Designing a minibinder for a transthyretin-like family protein from Strongyloidea

Target sequence: MRPVVTVLLTISTAFTCDLTAKLLSESNEPVWAQFLFHNGTESPVYEFKSKDSNHTVNIMGSPCNMKPTVLKSYKEKPGRDSKPLGESSAFIEGVGMLDYQIYANSPPRMGMRLGVSCGFGDCGARG

Starting binder sequence: QYRGLSAKELVDYYRENMKMALAPFRRRGIKRFRLIGVHDDPDDPGKPPIVEYLDYDVEEFSFDAVQAKHGFTRIDVEPLPNN

Structure prediction before any mutation:
Amino acid sequence: MRPVVTVLLTISTAFTCDLTAKLLSESNEPVWAQFLFHNGTESPVYEFKSKDSNHTVNIMGSPCNMKPTVLKSYKEKPGRDSKPLGESSAFIEGVGMLDYQIYANSPPRMGMRLGVSCGFGDCGARG
Amino acid sequence: QYRGLSAKELVDYYRENMKMALAPFRRRGIKRFRLIGVHDDPDDPGKPPIVEYLDYDVEEFSFDAVQAKHGFTRIDVEPLPNN
């Protein structure tokens, strides 16, 4: 008689991470930003031509919080050797949205989060 | 103020962004969610806030109706099982 290990079908209680990142420029001058996602891939480079320019970016994974999600910003259109102006790095997870502000002369900043947990890093505010 | 936003600015933020925050729920077939409503006391920031949990259907949720009734200072959301 085989011992029945009832494998608890632990449906991972975490949903697949499915985040909408809203990137908003606070800069009157052109700025650029690019993600390095938790899975090591890079997003396209996003251009923000003026203040209130925005981009919406989906972030997905199972899970997203094993490596940081990094947003880098640039004062000029980045090439292969460009040095970022700064970065926001954080371990994030959940189903919902978060925002980032992009600045002309300082690192990007994670703003508010809805449905998104941030365990460590440059976390914004819940809710 | 919260994150440098006035109460009006926070309400405007939630009004403008709630649709986007709930879109992943729809995308994943999540029909119900929990609103986590927080009442901060601006006169006593050291006091623990009052937190309410209110459950809604994603498709029937009206932010303006809920906020008019409850007057939360901050909110968050989380998915619920469909049953």

All structures and binding effects described here, however plausible, were computed rather than measured.

1. The first candidate substituted L to V at position 10, in the binder's first helix, and I to V at position 30, in a loop. It came out far behind the starting design in the prediction. L10 had rested against the target's M112, and I30 against its F15. Shortening both side chains may have loosened these hydrophobic contacts, but the candidate had no reliable pose to inspect. The starting design remained the incumbent, the best design so far and the basis for the next candidate.

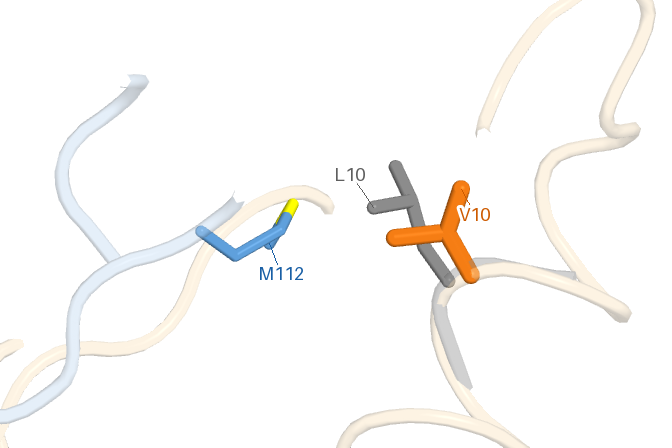
L to V at position 10 near target M112, overlaid on the earlier pose, with the old side chain gray, the new one orange and target residues blue. Each close-up shows one of several predicted models, with close polar atoms joined by dashes; some don't hold up in repeat predictions, and the text doesn't count them.

2. With R to F at loop position 3 and L to H at position 10, the candidate came out behind in the prediction. R3 had hydrogen-bonded to the backbone of target M110 and leaned on G124 and A125, though it lay near the like-charged R109. Here F3 found no lasting contact, and the more polar H10 only grazed target M112. Weaker cover of that methionine may have contributed, and neither substitution was kept.

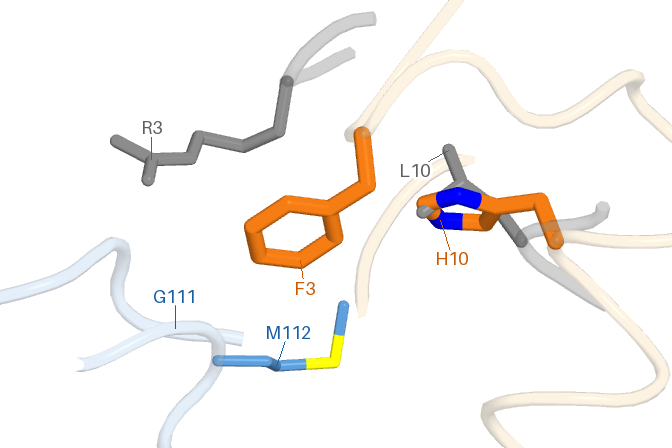
R to F at position 3 and L to H at position 10 near target G111 and M112, with the old binder overlaid on the new pose.

3. R to Y at position 3, paired with A to L at position 21 in the first helix, also came out behind the incumbent in the prediction. Y3 lay against target M112 and A125 but lacked the arginine's hydrogen bond. L21 kept the alanine's contacts with target M97 and L114 and added G96, while binder Y14 lost touch with M112. The new contacts apparently did not repay the losses.

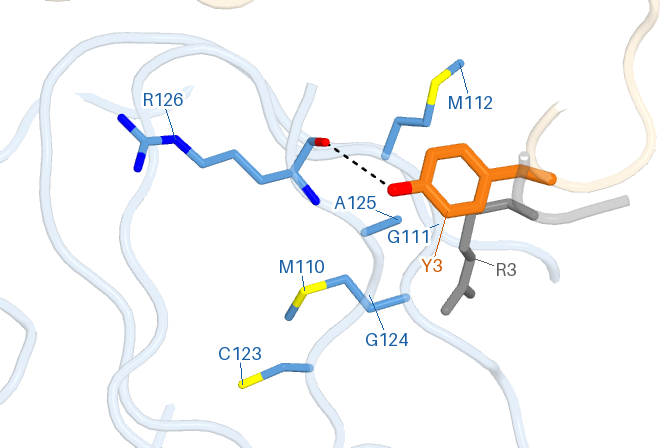
R to Y at position 3, with target M110, M112 and A125 among the surrounding residues.

4. Substituting M to A at position 20 and D to S at position 76 put the candidate far behind in the prediction. Helical M20 had spread across the target's T20, K22 and M97. D76, on the binder's third strand, had formed a salt bridge with target R126 and a hydrogen bond to the backbone of G115. No dependable pose emerged, but alanine lacks methionine's reach and serine lacks aspartate's charge, so either loss could have mattered.

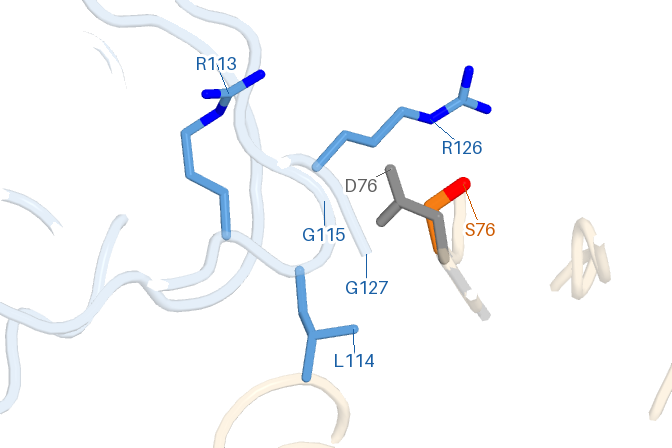
D to S at position 76, overlaid on the earlier pose near target G115, R126 and G127.

5. The next candidate carried A to D at position 21 and P to I at position 24, and it came out far behind in the prediction. A21 had faced the target's hydrophobic M97 and L114, while P24, further along the helix, had sat against D18 and G96. The new binding geometry was uncertain. Burying a carboxylate among nonpolar groups is usually costly, and the branched isoleucine may also have fitted poorly.

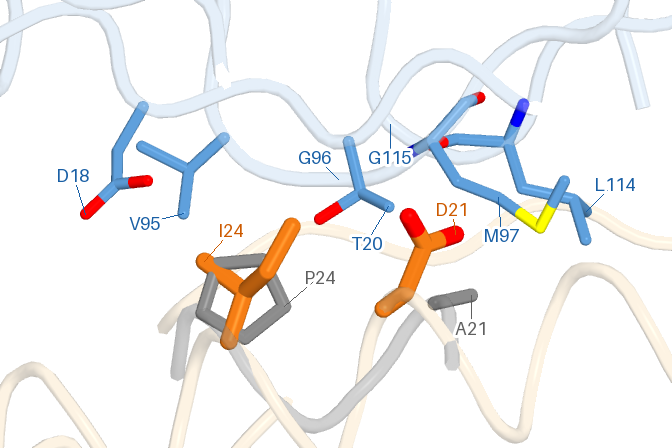
A to D at position 21 and P to I at position 24, overlaid on the earlier pose beside target D18, G96, M97 and L114.

6. The prediction placed R to A at position 3, combined with F to Q at position 25, far behind the incumbent. Alanine could hardly reach across target G124 and A125 as R3 had, and glutamine offered a polar amide where the helix's F25 had covered target V95. Both are plausible costs, although the model settled on no convincing pose.

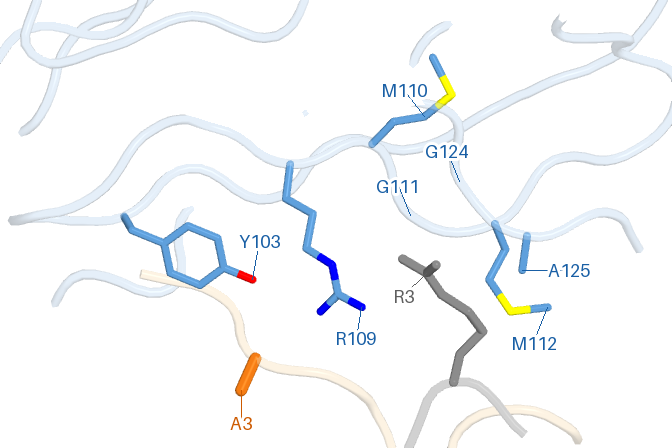
R to A at position 3, overlaid on the earlier pose near target R109, M110, G124 and A125.

7. Y to R at loop position 2 and P to N at position 24 together came out far behind in the prediction. Y2 had lain on target A125 and hydrogen-bonded to the backbone of R126. Arginine brought positive charge toward a region that already carried it, while asparagine replaced the compact ring that had met target D18 and G96. Without a trustworthy pose, these explanations remained tentative.

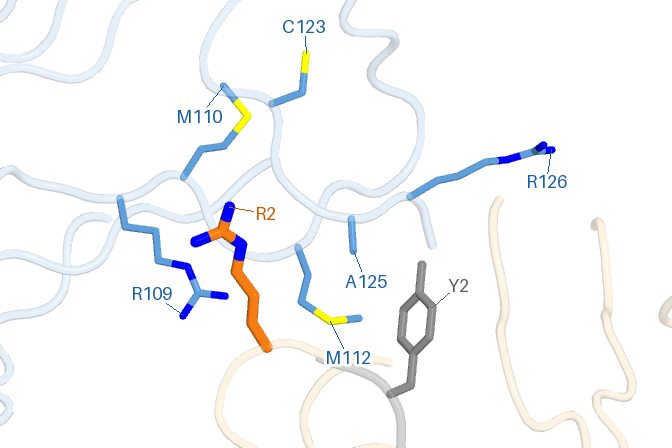
Y to R at position 2, overlaid on the earlier pose near target R109, A125 and R126.

8. A candidate with Y to N at position 13 and N to G at position 17 came out far behind in the prediction. On neighboring helical turns, Y13 had hydrogen-bonded to target D99 and touched M112, while N17 had hydrogen-bonded to K22 and touched M97. The candidate could not be placed with confidence. Shortening one side chain and deleting the other probably removed polar anchors, and glycine may have weakened the helix.

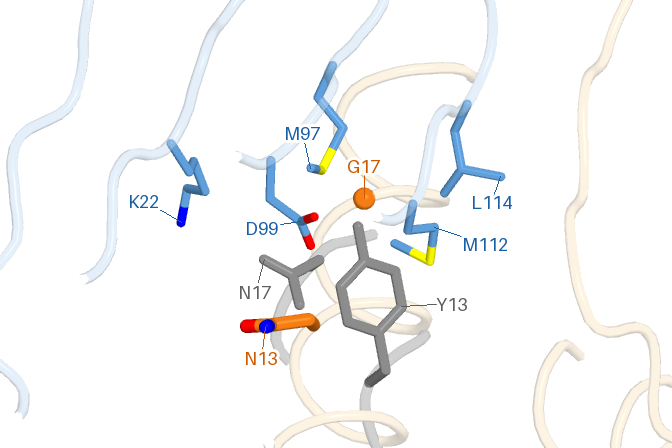
Y to N at position 13 and N to G at position 17, shown with target K22, M97, D99 and M112.

9. L to H at loop position 5, together with A to G at position 21, came out about level in the prediction. L5 had only brushed target M112, and H5 made no persistent contact. G21 skimmed target G96 and M97, giving up the alanine's firmer fit. Binder N17 gained contact with M112, while Y2, L10 and Y14 lost theirs with target A125, M112 and L114, respectively. The contacts did not explain why this cost so little, and the incumbent stayed.

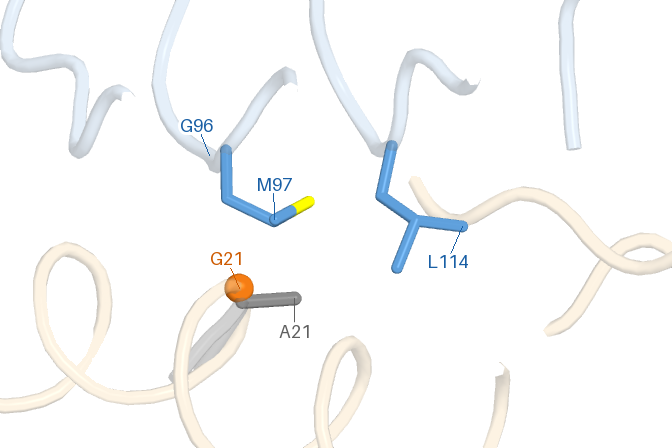
A to G at position 21 beside target G96, M97 and L114.

10. Two helical substitutions, Y to V at position 13 and R to Y at position 27, left the candidate roughly even with the incumbent in the prediction. V13 lost the hydrogen bond to target D99 and scarcely reached M112, and Y27 gave up the salt bridge to target D18. The packing losses of candidate 9 recurred, but binder Y2 and N17 now hydrogen-bonded to D99, and N17 reached M112. Such compensation may have been impossible in candidate 8, which lacked N17. The pair was not adopted.

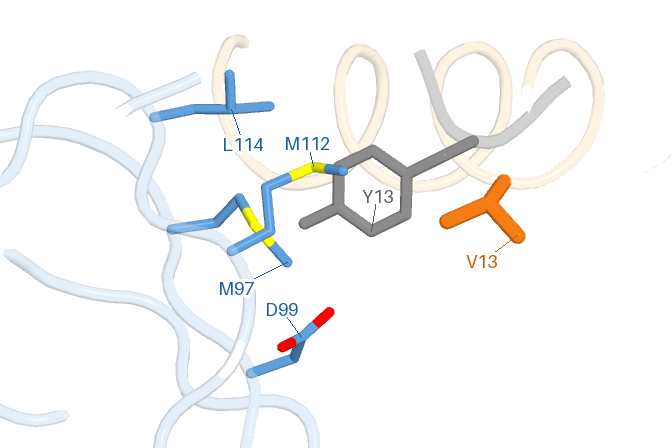
Y to V at position 13, shown with target M97, D99, M112 and L114.

11. Combining R to F at position 3 with P to N at position 24 sent the candidate far behind in the prediction. It gave up the arginine that bonded to target M110 and the proline that met D18 and G96, and no credible pose resulted. Every candidate replacing P24 had now fared badly, which suggested that its compact shape mattered, though it was never changed alone.

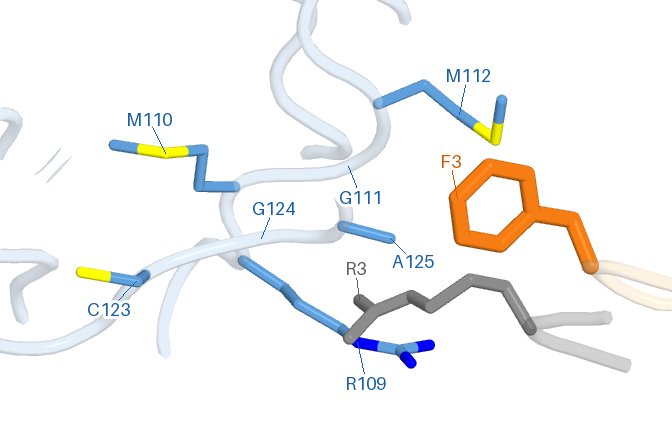
R to F at position 3, overlaid on the earlier pose near target R109, M112, G124 and A125.

12. On the third strand, D to S at position 76 and V to I at position 77 came out far behind in the prediction. V77 had contacted target L114, and isoleucine preserved its branched, hydrophobic character. Serine was the sharper chemical change, since it could not form a salt bridge with target R126. That made it the likelier cause, as a comparison with candidate 4 also suggested, but the pose was too uncertain to check.

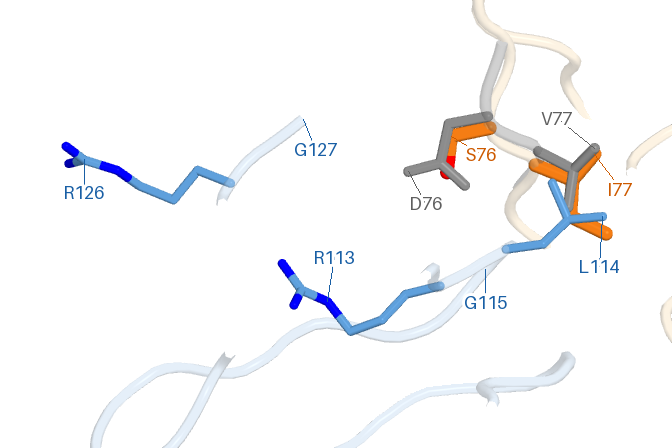
D to S at position 76 and V to I at position 77, beside target L114, G115 and R126.

13. With Y to N at position 14 and D to Y at position 76, the candidate came out far behind in the prediction. From the first helix, Y14 had covered target M112, L114 and G127 and hydrogen-bonded to the G127 backbone. Asparagine was probably too short for that role, and Y76 again removed the charge facing target R126. The binder had no well-defined placement, and the starting design remained the incumbent.

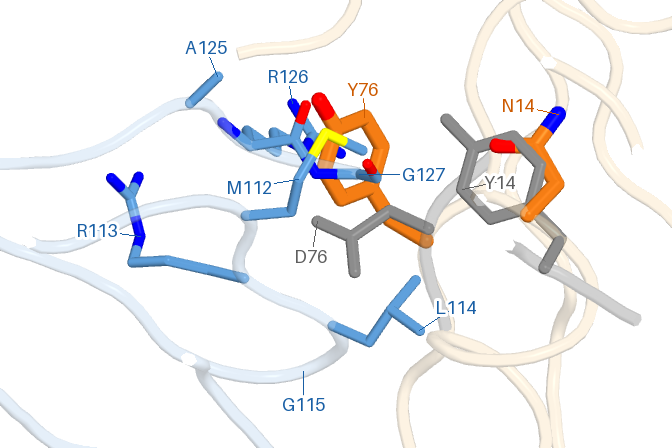
Y to N at position 14 and D to Y at position 76, overlaid on the earlier pose near target M112, L114, R126 and G127.

14. A to F at position 21, joined by I to N at position 75 in the third strand, came out far behind in the prediction and yielded no reliable pose. A phenyl ring may have crowded the space that A21 occupied against target M97 and L114. I75 had made only glancing contact with target L114 and G127, so a polar replacement might instead have disturbed the binder's own packing.

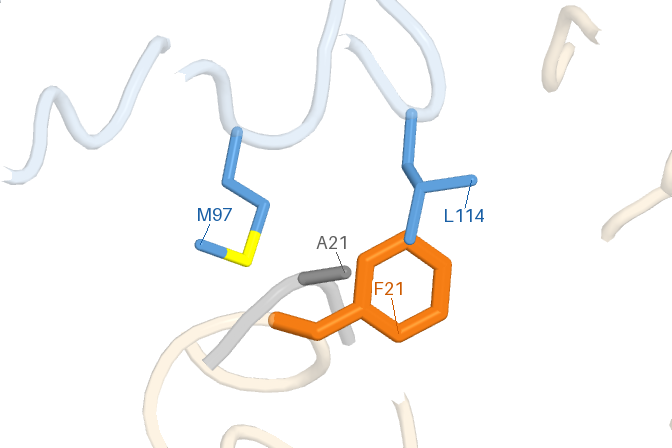
A to F at position 21, facing target M97 and L114.

15. R to F at position 3, this time with K to A at position 19 in the first helix, came out far ahead in the prediction. F3 gave up the hydrogen bond to target M110 but settled across G111, M112, G124 and A125. A flat, neutral ring plausibly suited this glycine-rich surface and relieved repulsion from target R109. Neither K19 nor A19 held a contact with the target, though alanine may have stabilized the helix. F3 had also appeared in candidates 2 and 11, so its value seemed to depend on context, and the credit belonged to the pair. This candidate became the incumbent.

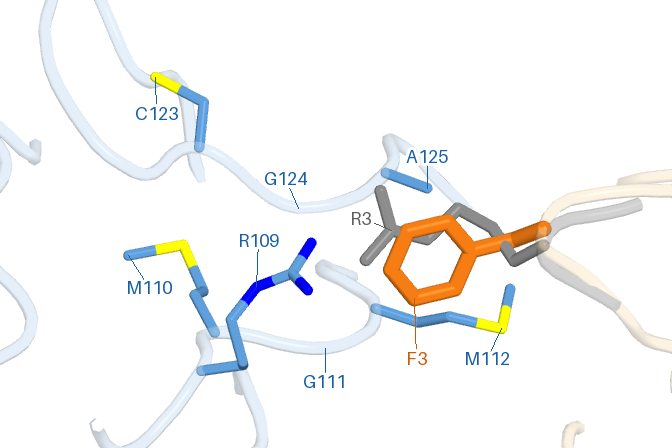
R to F at position 3, shown with target R109, G111, M112, G124 and A125.

16. Adding F to M at position 25 and V to I at position 77 brought the candidate out ahead of the new incumbent in the prediction. The flexible M25 kept the contact with target V95, which binder P79 now also reached. V77 had only grazed target L114 and G115 in the incumbent, whereas the larger I77 rested against L114. Closer hydrophobic packing may explain the gain, though neither substitution was tested alone. Unlike candidate 12, this one retained D76 beside I77. Both substitutions were kept.

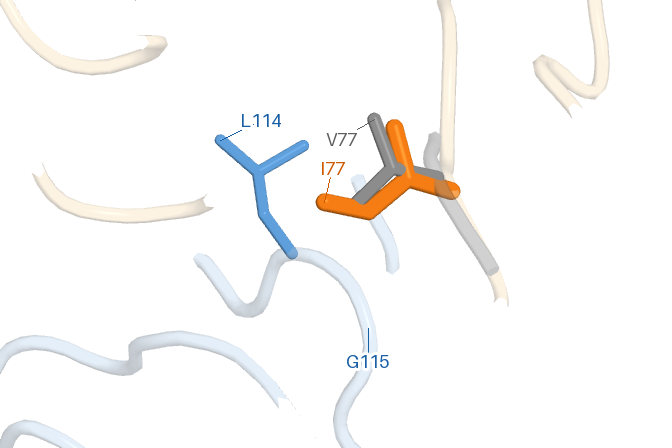
V to I at position 77 next to target L114 and G115.

Candidate 16 was the best design overall, carrying F3, A19, M25 and I77. It came out far ahead of the starting design in the prediction, with a confidently modelled interface.

Final binder sequence: QYFGLSAKELVDYYRENMAMALAPMRRRGIKRFRLIGVHDDPDDPGKPPIVEYLDYDVEEFSFDAVQAKHGFTRIDIEPLPNN

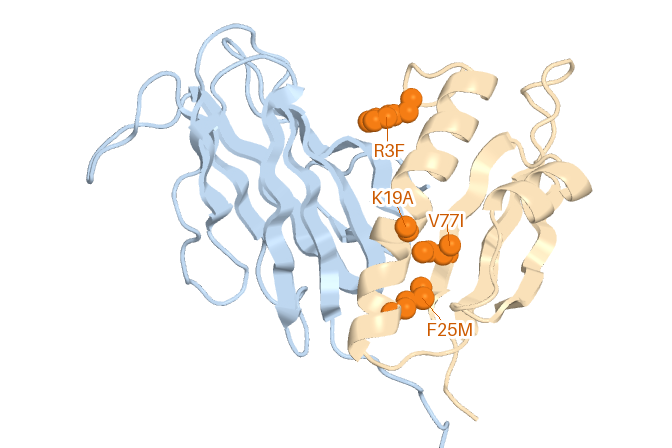
The whole final complex, with the target pale blue, the binder pale orange and the side chains that differ from the start as orange spheres.

The predictions favored a binder that covered the target's hydrophobic strand residues with closely fitted side chains. On the binder, that meant aromatic Y2 and F3 over target M112 and A125, with F3 accompanied by A19. It also meant Y14 and I77 against target L114, long nonpolar M20 and small A21 against M97, compact P24 against G96, and hydrophobic M25 against V95. Binder I30 and P79 covered target F15.

Around this patch, the favored design paired binder D76 with target R126, N17 with K22, Y13 with D99, and R27 and R28 with D18. Of these, the acid at position 76 looked hardest to replace, while Y13 and R27 could be exchanged together at little predicted cost.

Because substitutions always came in pairs, the warnings for individual positions are inferences. The predictions argued against charge or bulk at binder position 21, polar side chains at 10 and 25, a short one at 14 or 20, arginine at 2, and the loss of N17, P24 or D76.